Changes to a minibinder against an SbtR-like regulator domain

The target was an SbtR-like C-terminal domain-containing transcriptional regulator from Virgisporangium aliadipatigenens, and the binder had 67 residues.

Target sequence: MEADMTGQLEQLTSDVVALTKERDAGKALGDFFVKLVLHHPEEATFAASGEDSSLRQALAVLLQRAQRGGTMRKDIGVDDLLLLAVGAVAAVGHAGEDESARRRTVTVFRDGLKGRRLSRGR

Starting design: MKSLKELLIDAFGKLPQPVRPFGDALISIIESSDGPDDELREEIEELLEEAPDPVKEAFRDVMRRAA

Structure prediction before any mutation:
């Protein structure tokens, strides 16, 4: 059972680029985070490995736009976002097939991205 | 007669891999912008803080030509 990682990463990248047109970048990023964790955990883990990738580059723009809009916390970068995604993947994995527990778990992680620190610092 | 938006879209659309997705995301933002050019330039400059060097250079080239 092998996934087409390259093709999935390209599609996810295209999805993120299209999301930068959304008026509410924070909502778009949050919705993408949920999709990534629940439906693309292998791609999340690959992107978080620290290697430069198309998905990371597109996410960097969307995150920065969401932070500029004031709906996402400003003290994180794309590396932090992806670390949180991997953490959420692991947490969701422990919920097994309990779909409501999986949704609650990823939703708590997503909500942690919301802006509470609007300072210039990290 | 090209506007700042048209110049930026053209420059970012010619970026090579692996940086093309960053440029594509900036194009998406530029296309959705309805504010004055000065505010757009400032937004792009802020987004470029973490951008790969080829993306920053493309922006600088546009700014030099527009001057």
């Amino acid at each position: 059972m092998e996934a087409d990682m390259t093709g999935q990463l390209e599609q996810l990248t295209s999805d993120v680029v299209a999301l930068t047109k959304e008026r509410d970048a924070g909502k778009a990023l949050g919705d993408f985070f949920v999709k990534l964790v629940l439906h693309h955990p292998e791609e999340a883990t690959f992107a978080a490995s620290g290697e430069d990738s198309s998905l990371r580059q597109a996410l960097a723009v969307l995150l920065q736009r969401a932070q500029r809009g004031g709906t996402m916390r400003k003290d994180i970068g794309v590396d932090d976002l992806l670390l949180l995604a991997v953490g959420a993947v692991a947490a969701v994995g422990h919920a097994g097939e309990d779909e409501s527990a999986r949704r609650r778990t990823v939703t708590v992680f997503r909500d942690g991205l919301k802006g509470r620190r609007l300072s210039r610092g990290r | 007669m090209k506007s700042l938006k048209e110049l930026l879209i053209d420059a970012f659309g010619k970026l090579p891999q692996p940086v093309r997705p960053f440029g594509d995301a900036l194009i998406s933002i530029i296309e959705s912008s309805d504010g004055p050019d000065d505010e757009l330039r400032e937004e792009i400059e802020e987004l470029l803080e973490e951008a790969p060097d080829p993306v920053k250079e493309a922006f600088r080239d546009v700014m030099r030509r527009a001057a």

All structures and effects on binding described here came from computation, not experiment.

The starting design lay against a mostly helical site. Binder P18, in a loop, made a backbone hydrogen bond to target Q57. Along helix 2, binder P21, F22, D24, A25, S28 and I29 covered target T13, V17, T20, K21, S54, Q57, V61 and R65. From helix 3, binder E43 and E46 paired with the target's arginines, R65 and R68, while binder L47 rested on target Q64. Each mutant was built on, and compared with, the best design so far, called the reference.

1. E50D shortened a helix 3 glutamate that only grazed target Q64. The change was predicted to impair binding, and the mutant could not be placed with confidence. So faint an original contact does not explain the result.

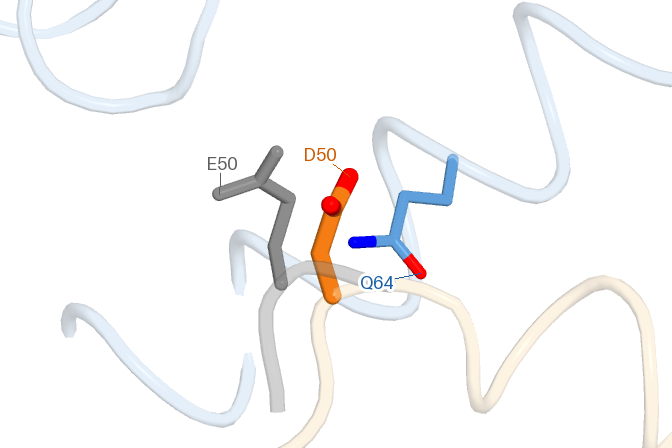
Binder E50D near target Q64, with the old side chain gray, the new one orange and target residues blue. Dashes in these pictures mark polar contacts in a single prediction; only those that persist from model to model count as bonds in the text.

2. L47A trimmed the helix 3 leucine lying against target Q64. This was expected to enhance affinity, and the mutant became the reference. Alanine hardly reached Q64, but binder L26 now met target V61 and binder E46 hydrogen-bonded to Q64, while binder I29 left target T20. Removing bulk probably let the neighbors settle closer.

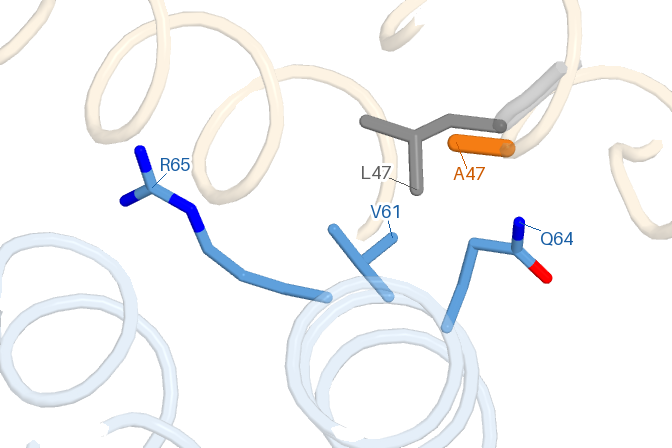
Binder L47A with target V61, Q64 and R65.

3. E46D shortened the helix 3 glutamate that hydrogen-bonded to target Q64 and formed a salt bridge with target R68. Binding was predicted to diminish, and no reliable pose emerged. Aspartate keeps the charge but may have lacked the reach to serve both partners in this design.

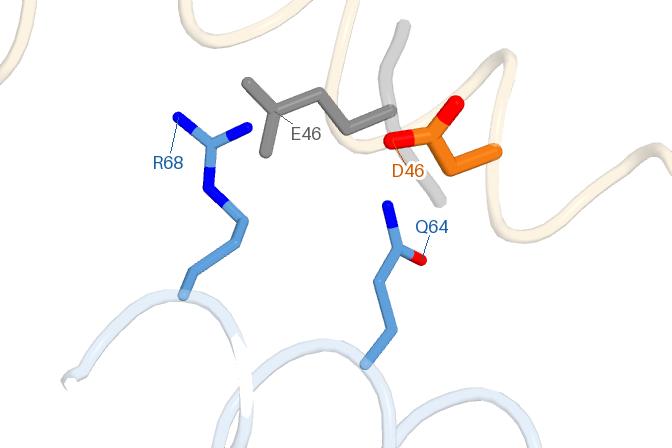
Binder E46D with target Q64 and R68.

4. A25L enlarged a helix 2 alanine that sat on target V61 and bonded through its backbone to target T20. The change was expected to reduce affinity, and the mutant's position was uncertain. The helix probably passed too close to the target here to admit leucine.

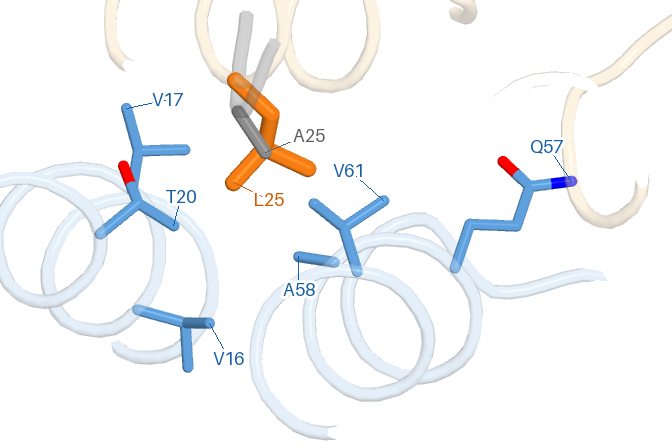
Binder A25L with target V16, V17, T20, Q57, A58 and V61.

5. E43L put a hydrocarbon in place of the helix 3 glutamate that paired with target R65 and leaned on target R68. It was predicted to impair binding severely, leaving no dependable pose. Leucine cannot form a salt bridge, so the arginines likely lost a needed countercharge.

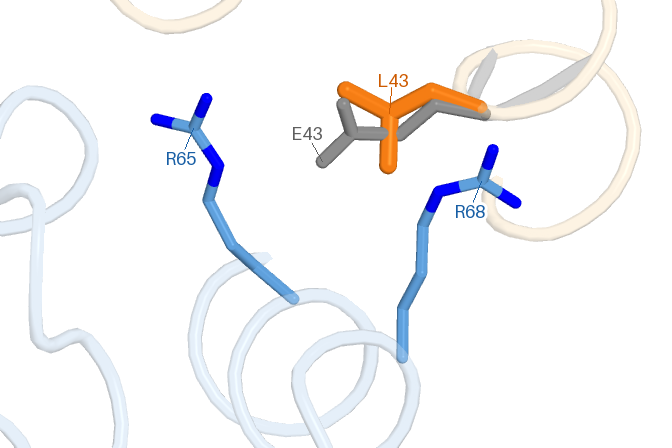
Binder E43L, overlaid on the reference pose, with target R65 and R68.

6. I29L moved the branch point of a helix 2 side chain that lay against target R65. Affinity was expected to fall sharply, and the placement was unreliable. The two residues are equal in size, so the site probably preferred isoleucine's branch next to the backbone.

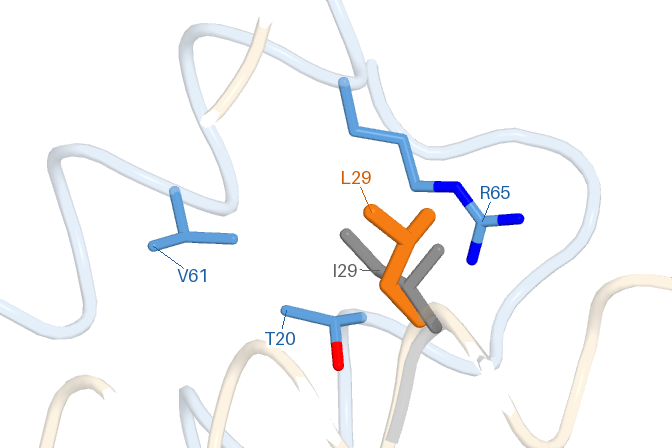
Binder I29L, overlaid on the reference pose, with target T20, V61 and R65.

7. A47N placed an amide where the helix 3 alanine just brushed target Q64. This was predicted to diminish binding greatly, with no convincing pose. Since alanine had also outperformed leucine, the position seemed to want little bulk, and a partly buried amide may have cost more still.

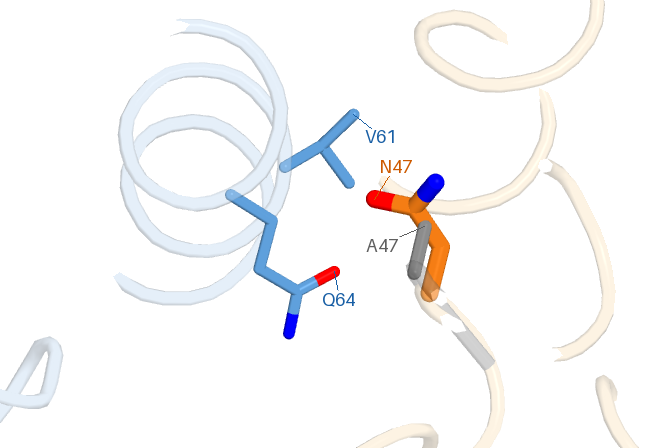
Binder A47N with target V61 and Q64.

8. F22Q replaced the helix 2 aromatic ring that rested on target Q57 and V61. The mutant was expected to have much lower affinity and had no well-defined pose. Flexible, polar glutamine was probably a poor substitute for a broad nonpolar face over the valine.

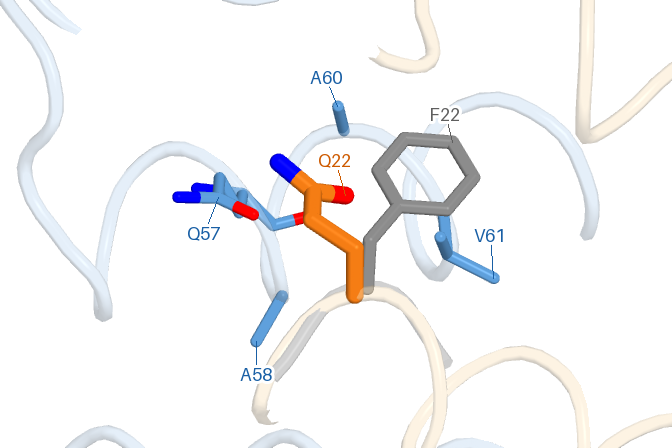
Binder F22Q, overlaid on the reference pose, with target Q57, A58, A60 and V61.

9. P18S exchanged the loop proline whose backbone hydrogen-bonded to target Q57. It was predicted to boost binding greatly and gave the new reference. Serine kept that bond, binder F22 added a backbone bond to Q57, and binder P21 settled against Q57 while leaving target T13. Binder I29 regained target T20, although binder S32 lost a hydrogen bond to target R65. Freeing the backbone from the proline ring may have let it fit around Q57.

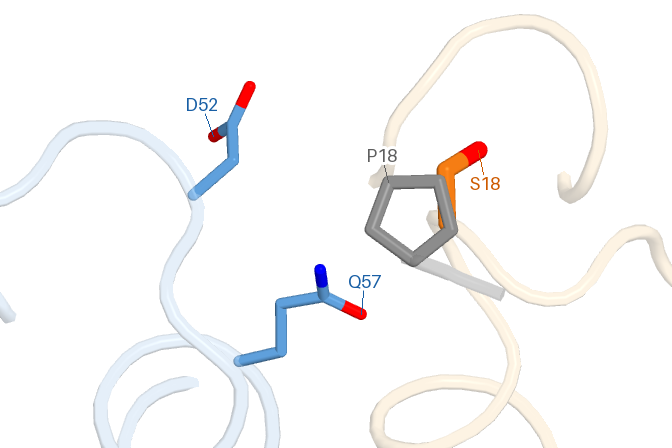
Binder P18S with target D52 and Q57.

10. I29A cut back the helix 2 isoleucine, which now touched target T20 and R65. A large loss of affinity was expected. Alanine still contacted R65 and made a backbone hydrogen bond to T20, but a lone methyl group probably left the space between them underfilled.

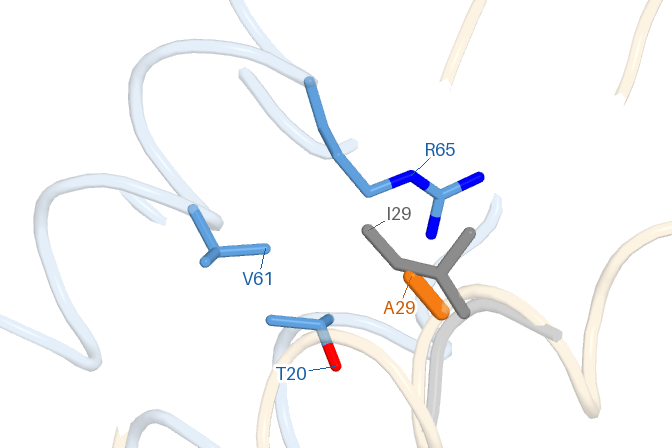
Binder I29A with target T20, V61 and R65.

11. V19N made a loop residue polar where valine had only skimmed target Q57. This was predicted to impair binding markedly. Asparagine touched Q57 just as lightly, so the contacts offer no explanation; valine may instead have supported the binder's own loop.

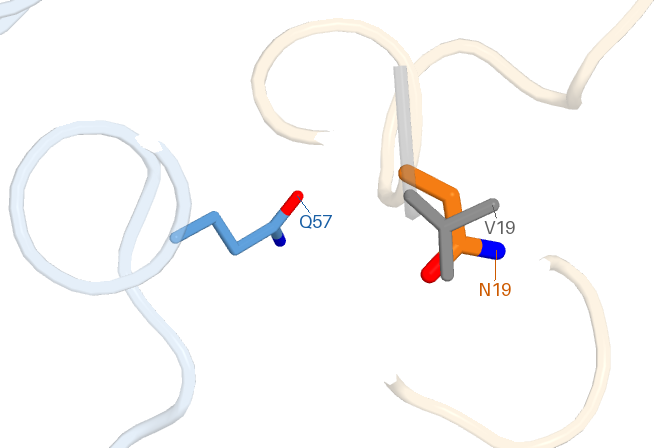
Binder V19N with target Q57.

12. E43R reversed the charge of the helix 3 glutamate that formed a salt bridge with target R65 and lay against target R68. Binding was predicted to diminish steeply, and no pose could be trusted. A third arginine would likely repel the other two, and together with E43L this pointed to a need for negative charge.

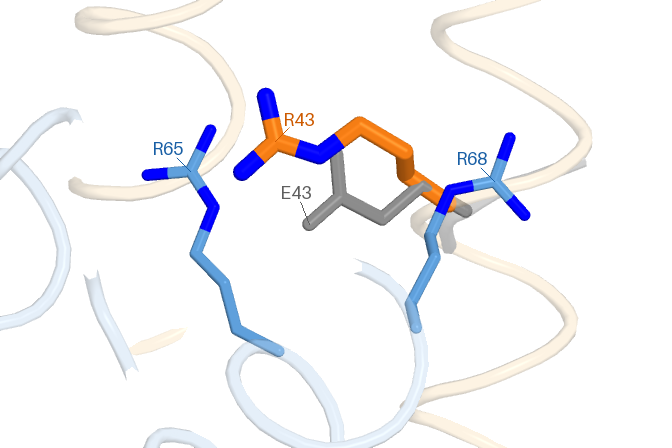
Binder E43R, overlaid on the reference pose, with target R65 and R68.

13. A25N introduced an amide at the helix 2 alanine beside target V61 and T20. The change was expected to reduce affinity greatly, and the binding mode was left in doubt. Polar and nonpolar enlargements had now both fared badly, which suggested a shortage of room.

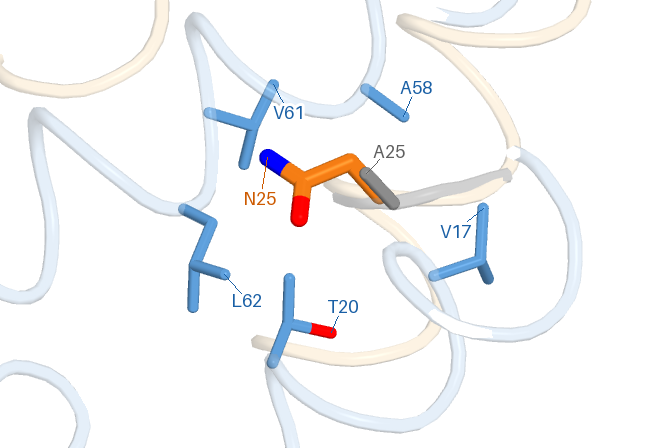
Binder A25N with target V17, T20, A58, V61 and L62.

14. I29V removed one carbon from the helix 2 isoleucine lying on target T20 and R65. This was predicted to improve binding, and the mutant took over as the reference. Valine held both contacts, and binder S32 recovered its hydrogen bond to target R65. Unlike leucine or alanine, valine keeps the branch beside the backbone, and its smaller size perhaps allowed a closer fit than isoleucine.

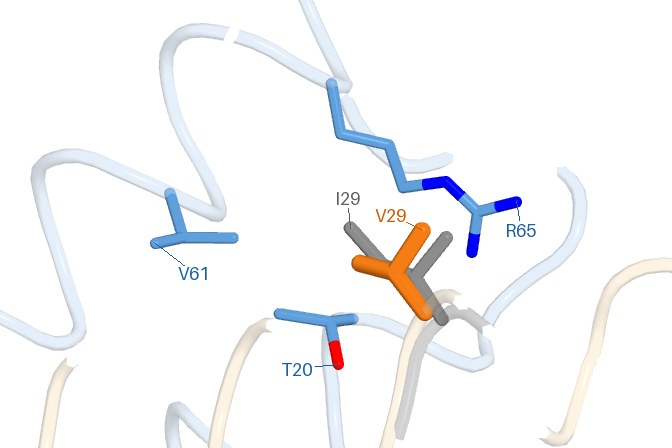
Binder I29V with target T20, V61 and R65.

15. S28T added a methyl group to the helix 2 serine that touched target V17 and K21 and hydrogen-bonded to target T20 and the backbone of V17. Affinity was expected to drop. Threonine lay against T20 and K21 but made neither hydrogen bond. Binder E31 also lost a salt bridge to target K21, and binder S32 its bond to target R65. The methyl probably pushed the hydroxyl out of position.

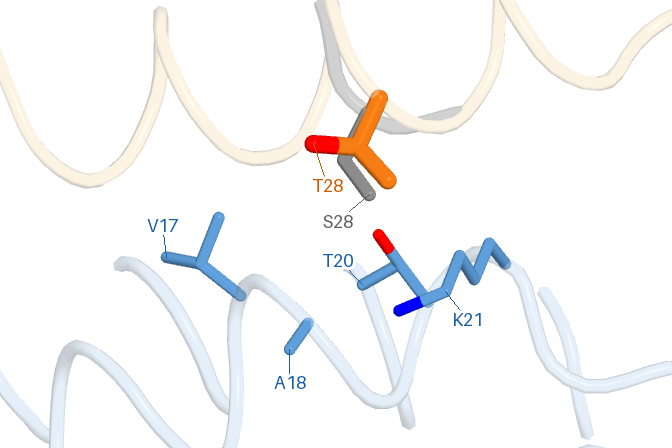
Binder S28T with target V17, A18, T20 and K21.

16. E46D was tried again, now on a reference carrying P18S and I29V, where the glutamate touched and hydrogen-bonded to target Q64 and paired with target R68. It was predicted to leave binding essentially unchanged and was not kept. Aspartate retained the salt bridge and the Q64 contact but not the hydrogen bond. The intervening changes may have made that bond dispensable, a reminder that a change's effect can depend on its background.

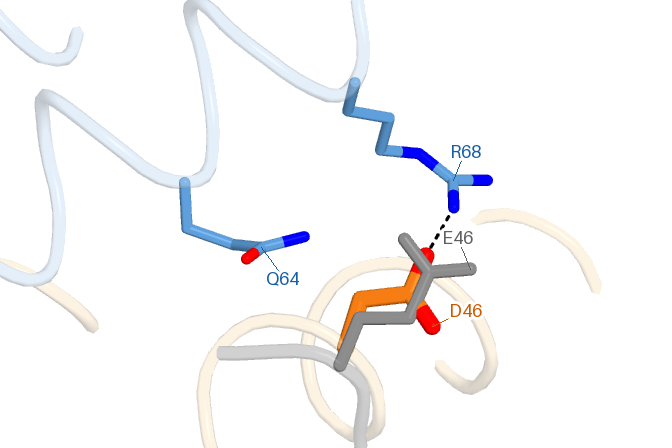
Binder E46D with target Q64 and R68.

17. P21A replaced the proline early in helix 2 that sat against target S54 and Q57. The change was expected to enhance affinity and was kept. Alanine preserved both contacts and added a backbone hydrogen bond to Q57, plausibly because it has the backbone NH that proline lacks.

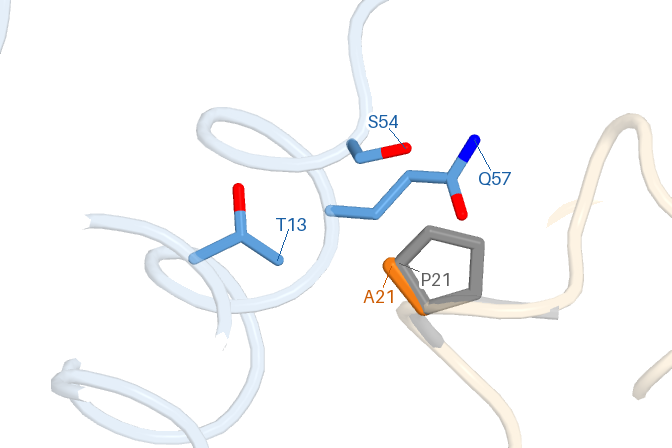
Binder P21A with target T13, S54 and Q57.

The best design combined L47A, P18S, I29V and P21A. It was predicted to bind far better than the starting design, and its interface was modelled with confidence.

Final design: MKSLKELLIDAFGKLPQSVRAFGDALISVIESSDGPDDELREEIEEALEEAPDPVKEAFRDVMRRAA

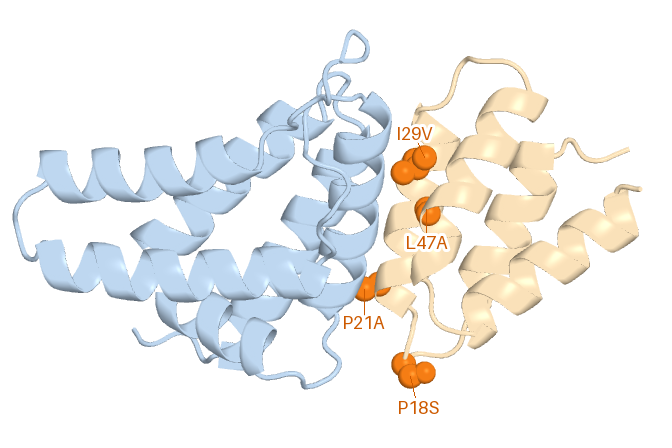
The final complex, with the target pale blue, the binder pale orange and side chains that differ from the start as orange spheres.

For this target, the predictions favored a close-lying helix 2 and a backbone free to bond with target Q57, with serine at binder position 18 and alanine at 21 in place of prolines. Target V61 was best covered by the ring of binder F22 and a small A25, with L26 alongside. Binder position 28 needed serine's unhindered hydroxyl for target V17 and T20, and position 29 a β-branched nonpolar residue, preferably valine, between target T20 and R65. On helix 3, the predictions favored glutamate at binder position 43 for target R65 and R68, an acid at 46, where glutamate was the safer choice, and alanine at 47 beside target Q64.

They disfavored extra bulk at binder positions 25, 28 and 47, leucine or alanine at 29, polar amides at 19 and 22, and a nonpolar or positive residue at 43. They also favored keeping binder E50 over aspartate, for reasons the contacts did not reveal.